Scientist: A tyrosine on one of the target's strands meets two different loops of this nanobody. The target is the S4 RNA-binding domain of tyrosine--tRNA ligase from Mycoplasma mycoides subsp. mycoides SC.

Its sequence is: TKVIDALIEVKAASSKREAREFLTNKAIMINNQIIEDENTLISSFDLIQNKYLLVKKGKKKYFVILIK

The starting nanobody is: QVQLQESGGGLVQAGSSLRLACAATGSVSSILQMGWYRQAPGKQRGMVAIINGIGNTDYADSVKGRFTISRDNAKNTVYLQMNSLKPEDTATYYCHAVFLSYSYGRYGVDQYWGQGTQVTVSS

Structure prediction before any mutation:
């Protein structure tokens, strides 16, 4: 799963266009690293408690991706 | 529910060190990230340092090299070691936590704040 699709799934973005804009503007952090490449695979990240990725959008907004 | 308790603030001279602690109590398995924010009078609250459950950190540029965040996972406590303190570091320091939540059949996150601890650095 690509990060751009995950952002839509967790409602951090409402569309691919919006998700691309957030990524390009360096508004998205995962594992406290800025993520810019929309093709980044969710599987490339270490998981909190082997289950979770924490997504930070901007300065104050957080979303969680649950990995099976 | 989780409660956050800060400690370790005080009045110190410039160049001194302080260590802040924040203990989380409640459901420890739901904590995804903890950190420290600060607010000086007339300013907006800003991030100082954050650490997640696998040890990834981020710091405000103004504190890099001087402050270190760490976490004791067994105690669900985060620490902020503040070295080489400057008058500009004077602020109320707030503990912040990001928790896994479950509502309406979905997983999400909630955020909680401590009551704050005052750090005052005199020149």
């Amino acid at each position: 799963t690509k990060v751009i699709d995950a952002l839509i799934e967790v409602k951090a973005a409402s569309s691919k266009r919006e998700a691309r804009e957030f990524l390009t503007n360096k508004a998205i952090m995962i594992n406290n690293q800025i993520i810019e490449d929309e093709n980044t695979l969710i599987s490339s990240f270490d998981l909190i408690q082997n289950k979770y990725l924490l997504v930070k959008k901007g300065k104050k907004k957080y979303f969680v991706i649950l990995i099976k | 529910q989780v409660q956050l308790q800060e400690s370790g603030g005080g009045l110190v001279q410039a160049g001194s060190s302080l260590r802040l602690a924040c203990a989380a109590t409640g459901s420890v398995s739901s904590i995804l990230q903890m950190g420290w924010y600060r607010q000086a009078p007339g300013k907006q609250r800003g991030m100082v340092a954050i650490i997640n459950g696998i040890g990834n950190t981020d710091y405000a540029d103004s504190v890099k090299g001087r402050f270190t965040i760490s976490r004791d996972n067994a105690k669900n406590t985060v620490y902020l070691q503040m070295n080489s303190l400057k008058p500009e570091d004077t602020a109320t320091y707030y503990c912040h936590a990001v928790f896994l939540s479950y509502s309406y059949g979905r997983y999400g996150v909630d955020q909680y704040w401590g009551q704050g601890t005052q750090v005052t650095v005199s020149s």

Colleague: That is the target's Tyr62, counting sequentially along each chain, with no antibody numbering scheme. The site also includes its strand residues Tyr52, Leu54, Val64 and Leu66, and loops carrying Asn31, Asn32 and Ile48. Every structure and effect here comes from computer prediction, and none is measured.

Scientist: The first step pairs Leu32Tyr in CDR1 with Gly108Glu in CDR3. Leu32 rests against the target's Ile48, Tyr52, Leu54 and Val64, while Gly108 grazes its Val64. Does predicted affinity improve?

Colleague: No, predicted affinity drops sharply, and the model finds no convincing arrangement of the complex. A tyrosine may be too bulky for that nonpolar patch, or a glutamate unwelcome beside a valine, but this step cannot separate the two.

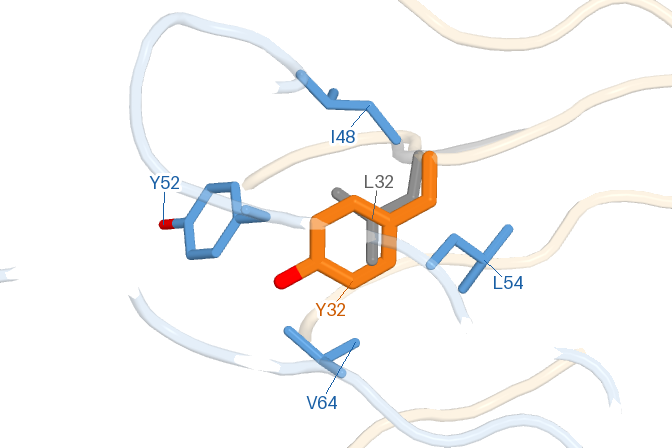
Leu32Tyr beside the target's Ile48, Tyr52, Leu54 and Val64, with the old side chain gray, the new one orange and target residues blue. Throughout, dashed lines are the polar contacts of just the one model drawn; a bond that most other predictions lack is treated as absent in the text.

Scientist: The binder's Val98, in CDR3, lies on the target's Leu54 and Tyr62. Suppose I claim that Val98Ile and the current lead, our best design so far, bind about equally. True or false?

Colleague: True, as predicted. Isoleucine keeps both partners, so an extra carbon seems to fit. Elsewhere the binder's Gln33 loses its hydrogen bond to the target's Tyr62, and the binder's Asn56 lets go of the target's Asn31 and Asn32, at no evident net cost. Valine stays.

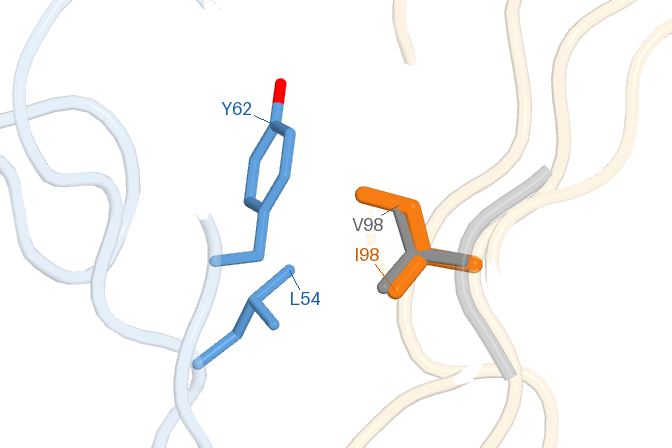
Val98Ile with the target's Leu54 and Tyr62.

Scientist: Arg106, also in CDR3, only brushes the target's Lys11. Would Arg106Asp bind more weakly than the current lead, or more strongly?

Colleague: Probably neither; the predictions are roughly equal. A negative charge near a lysine sounds attractive, but the aspartate makes no lasting contact with the target. The swap is left behind.

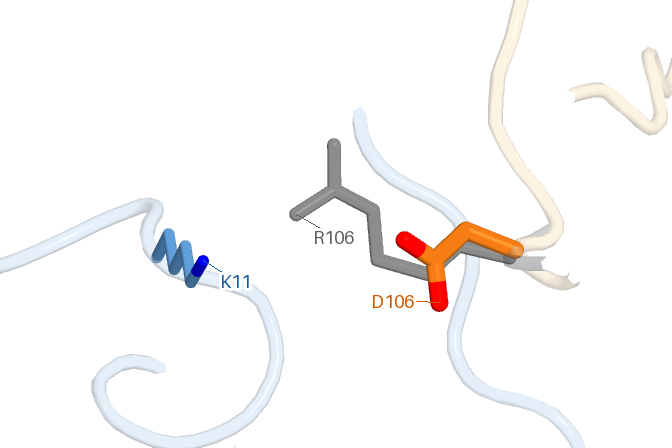
Arg106Asp with the target's Lys11.

Scientist: In CDR2, the binder's Asn52 lightly touches the target's Asn31 and Asn32. Would you expect Asn52Met to loosen the hold?

Colleague: No, the modelled hold is unchanged. Methionine settles against both asparagines and reaches the target's Leu54, and the binder's Asp58 gains a hydrogen bond to the target's Asn32. However, the binder's Asn56 loses its contacts with that loop. Gains and losses may cancel, and the current lead stands.

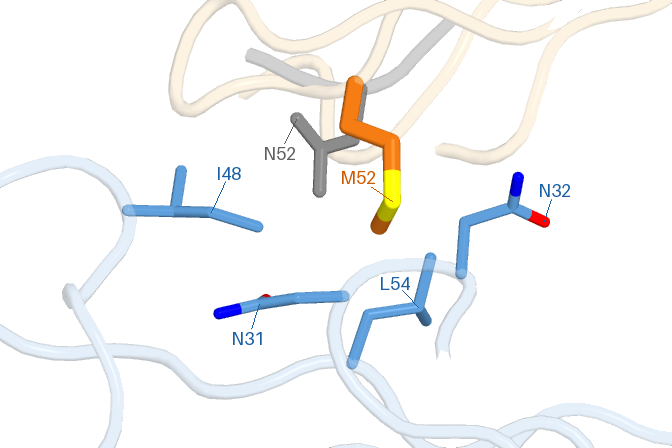
Asn52Met among the target's Asn31, Asn32, Ile48 and Leu54.

Scientist: The binder's Asp58, at the far end of CDR2, leans on the target's Asn32. Does Asp58Gly raise the computed affinity?

Colleague: No, computed affinity is steady. Glycine hardly reaches that asparagine, which suggests the aspartate side chain contributes little. With nothing gained, the swap is not kept.

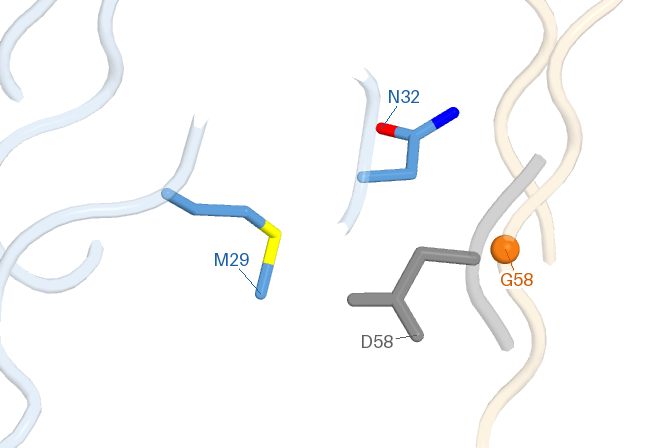
Asp58Gly near the target's Met29 and Asn32.

Scientist: Now Gln33Tyr with Asn56Thr. Gln33, in CDR1, sits against the target's Leu54 and hydrogen-bonds to its Tyr62. Asn56, in CDR2, touches the target's Asn31 and has a backbone hydrogen bond with its Asn32. The variant and the current lead bind about equally: true or false?

Colleague: False; the variant is predicted to bind worse. The new tyrosine only skims the target's Leu54 and Tyr62, and the threonine only skims its Asn32. Both positions lose their hydrogen bonds, so either swap could be responsible. Neither goes forward.

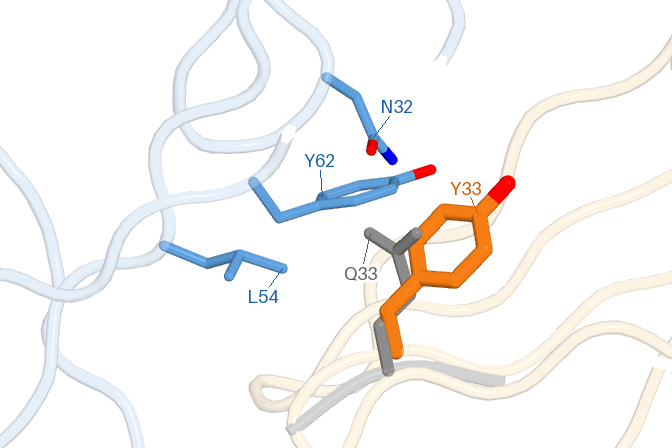
Gln33Tyr with the target's Asn32, Leu54 and Tyr62.

Scientist: This step combines Leu32Tyr with Asn56Leu, replacing the leucine on the target's nonpolar patch and the asparagine beside its asparagine loop. Weaker or stronger?

Colleague: Much weaker, most likely, and no reliable model of the complex emerges. Leu32Tyr is common to both variants that behave this way, which makes crowding there a reasonable suspicion. It never appears alone, though, so its companions may share the blame.

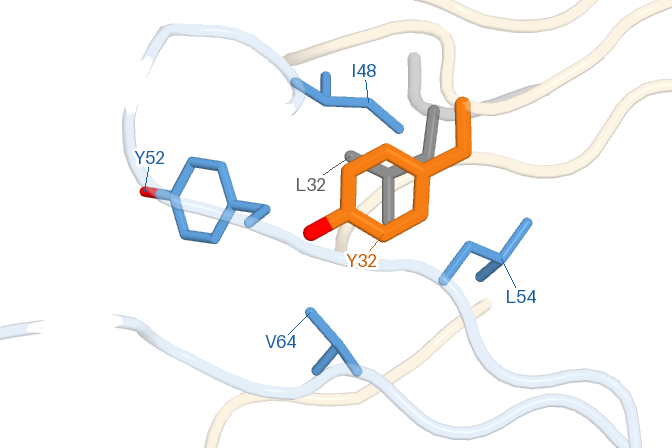
Leu32Tyr against the target's Ile48, Tyr52, Leu54 and Val64.

Scientist: The binder's Ser29, in CDR1, has no persistent contact with the target. Would Ser29Thr loosen the hold?

Colleague: No, the predicted hold is about the same. Threonine stays clear of the target too, so its extra methyl group apparently has nothing to work with. Serine remains.

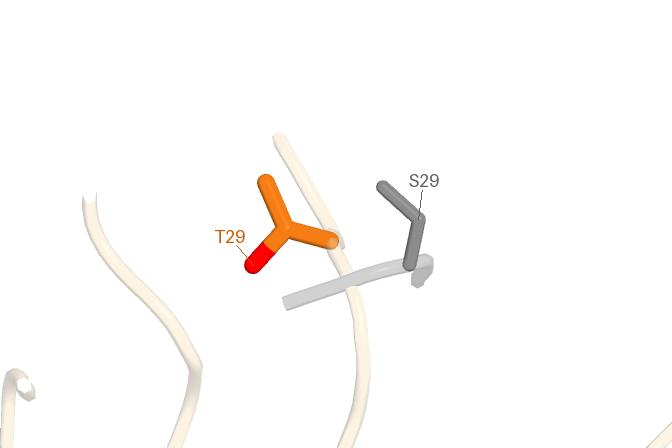
Ser29Thr, with the old binder laid onto the new pose and no target residue close enough to draw.

Scientist: What about Ser29Asp together with Asn52Ser? In the binder, Ser29 is free of the target and Asn52 just grazes the asparagine loop. Does affinity improve in the model?

Colleague: No, modelled affinity drops. The aspartate gains a backbone hydrogen bond with the target's Gln49, and the serine keeps a faint touch on its Asn32. The binder's Asn56 trades packing on the target's Asn31 for a hydrogen bond to its backbone. These contacts don't explain the loss, and both swaps are set aside.

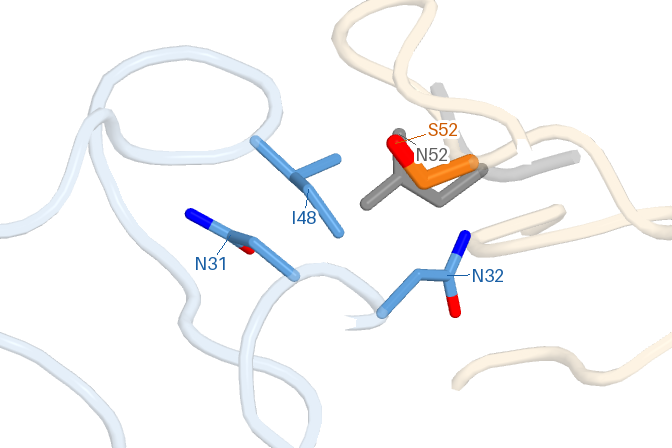
Asn52Ser with the target's Asn31, Asn32 and Ile48.

Scientist: The binder's Ile54, in CDR2, nestles against the target's Asp46 and Ile48. My claim is that Ile54Phe binds about as well as the current lead. Is that true?

Colleague: False; its predicted binding is worse. Phenylalanine retains the target's Asp46 but loses its Ile48, the nonpolar partner. A flat ring probably fits against that side chain less well than a branched isoleucine, which stays.

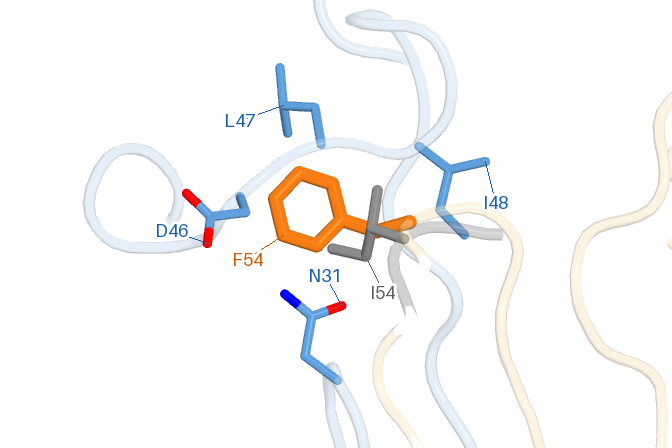
Ile54Phe near the target's Asn31, Asp46, Leu47 and Ile48.

Scientist: Back to the binder's Val98, on the target's Leu54 and Tyr62. Would Val98Phe be weaker or stronger?

Colleague: Far weaker, by the prediction, with no trustworthy placement of the binder. Since isoleucine is tolerated, I infer room for a little extra bulk but not for an aromatic ring. The current lead keeps its valine.

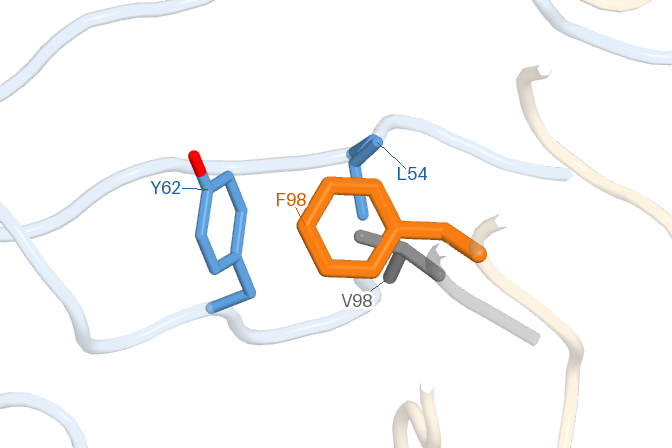
Val98Phe with the target's Leu54 and Tyr62.

Scientist: Leu100, in CDR3, contacts the target's Tyr52 and Val64. Would you expect Leu100Val to weaken the grip?

Colleague: No, the computed grip is unchanged. The shorter valine gives up the target's Val64 but keeps its Tyr52, which may be enough here. Leucine is retained.

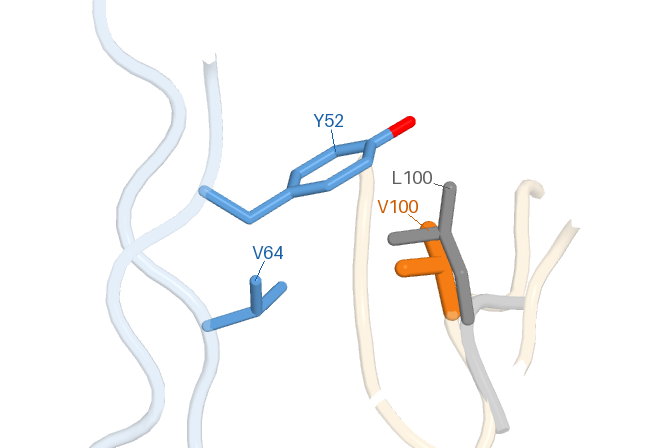
Leu100Val with the target's Tyr52 and Val64.

Scientist: The binder's Tyr107, in CDR3, lies against the target's Leu66. Does Tyr107Pro improve predicted affinity?

Colleague: Yes, predicted affinity improves, and this variant becomes the current lead. Proline still covers the target's Leu66, and the binder's Tyr102 now hydrogen-bonds to the target's Tyr52. Proline restricts the backbone, so it may hold CDR3 in a shape that favors that bond. The binder's His96 also meets the target's Tyr62, but that happens in some weaker variants too.

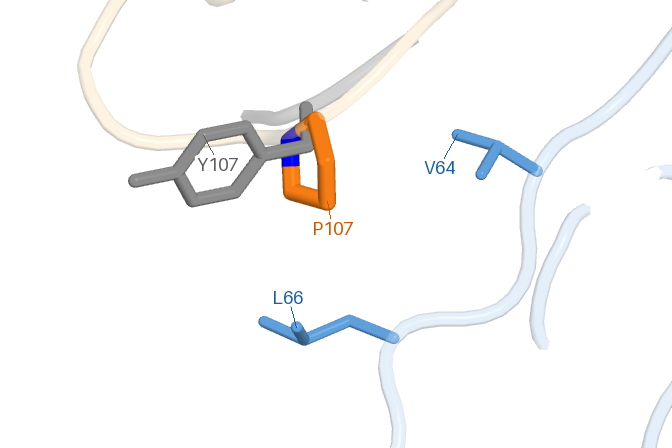
Tyr107Pro with the target's Val64 and Leu66.

Scientist: In this current lead, the binder's Leu32 touches the target's Ile48, Leu54 and Val64. Leu32Ser leaves binding about equal: true or false?

Colleague: False; it is predicted to bind far worse. Serine hydrogen-bonds to the target's Tyr52 and touches its Leu54, but loses its Ile48 and Val64. The bond from the binder's Tyr102 disappears as well. A small polar group seems a poor substitute for leucine on this greasy surface. Taken with the tyrosine variants, that suggests both size and nonpolar character matter, and leucine stays.

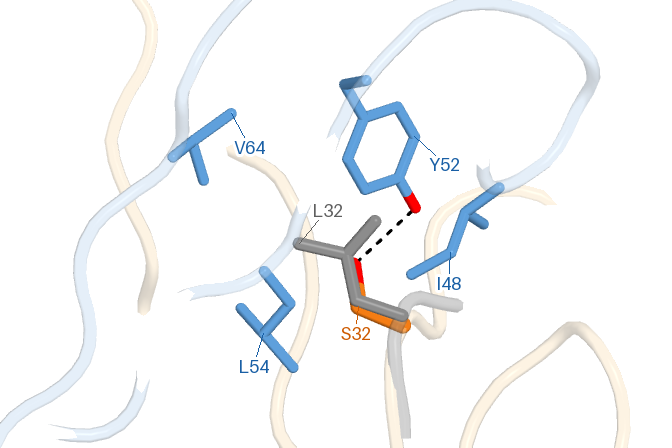
Leu32Ser among the target's Ile48, Tyr52, Leu54 and Val64.

Scientist: The binder's Gly53, in CDR2, makes only glancing contact with the target's Ile48. Would Gly53Ser be weaker or stronger than the current lead?

Colleague: Stronger, most likely, so it joins Pro107 in the current lead. Serine touches that isoleucine just as faintly, and the differences lie elsewhere. The binder's Gln33 gains a hydrogen bond to the target's Asn32, and its Asp58 reaches the target's Met29, while its Leu32 leaves the target's Val64. Replacing a flexible glycine may steady CDR2, though the serine's own contacts don't explain the gain.

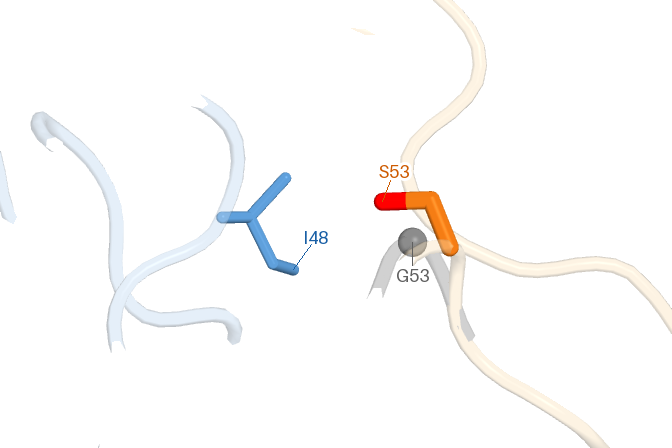
Gly53Ser beside the target's Ile48.

Scientist: Next is Asp58Tyr with Phe99Arg. The binder's Asp58 now rests on the target's Met29, and Phe99, in CDR3, has no stable target contact. Would you expect the pair to loosen the hold?

Colleague: No, it tightens the predicted hold, and both swaps enter the current lead. Tyrosine spans the target's Met29 and Ile34, while arginine makes no lasting contact. The binder's Pro107 picks up the target's Val64 as its Val109 releases it, and its Leu32 leaves the target's Ile48. A ring covering nonpolar side chains is a plausible reason for the gain, but an indirect effect of the arginine can't be excluded.

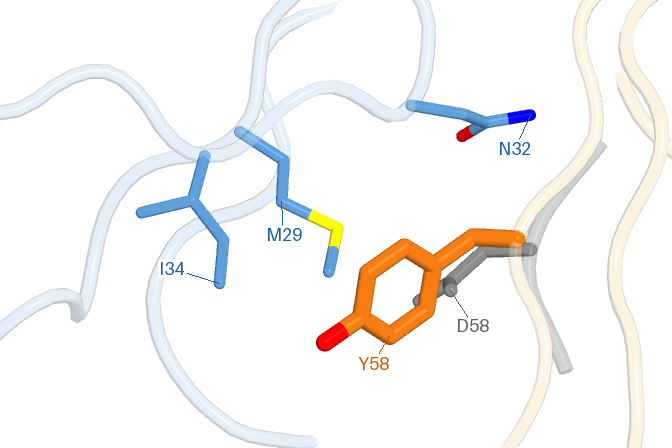
Asp58Tyr with the target's Met29, Asn32 and Ile34.

Scientist: The binder's Tyr58, then, lies across the target's Met29 and Ile34. Does Tyr58Glu improve the computed affinity?

Colleague: No, computed affinity drops. Glutamate keeps the target's Met29 but loses its Ile34. With Arg99 unchanged, this shows that the tyrosine matters in the model, presumably because it covers nonpolar surface better than an acid can. Tyrosine stays.

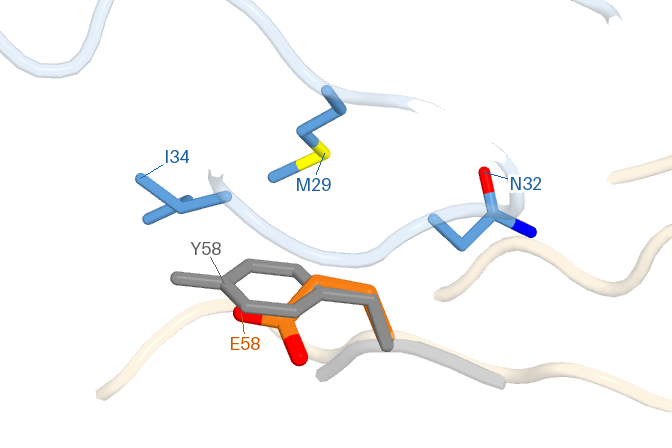
Tyr58Glu with the target's Met29, Asn32 and Ile34.

Scientist: Which design comes out best overall?

Colleague: The one carrying Gly53Ser, Asp58Tyr, Phe99Arg and Tyr107Pro. It is predicted to bind far better than the starting nanobody, with a confidently modelled interface.

Its sequence is: QVQLQESGGGLVQAGSSLRLACAATGSVSSILQMGWYRQAPGKQRGMVAIINSIGNTYYADSVKGRFTISRDNAKNTVYLQMNSLKPEDTATYYCHAVRLSYSYGRPGVDQYWGQGTQVTVSS

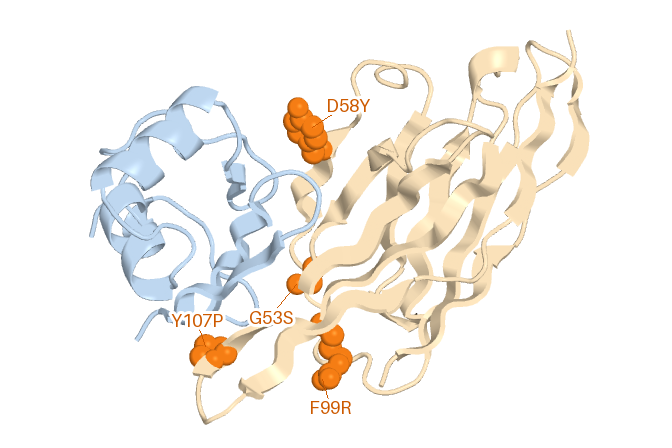
The final complex, with the target pale blue, the binder pale orange and the side chains that differ from the start as orange spheres.

Scientist: So what does this target want from a binder?

Colleague: The predictions favor moderately sized aliphatic side chains over its strands: the binder's Leu32 on the target's Leu54, valine or isoleucine at binder position 98 on the target's Leu54 and Tyr62, and leucine or valine at 100 on the target's Tyr52. The binder's Ile54 suits the target's Ile48, and a tyrosine at binder position 58 suits its Met29 and Ile34.

They also favor proline at 107 and serine at 53 of the binder, possibly for loop shape. Around the nonpolar center, the best design has hydrogen bonds from its Gln33 and Asn56 to the target's Asn32, from its Tyr102 to the target's Tyr52, and from its Gln111 to the backbone of the target's Lys60.

In the binder, the predictions argue against phenylalanine at 54 or 98, serine and probably tyrosine at 32, glutamate in place of Tyr58, and replacing Gln33 and Asn56 together with tyrosine and threonine.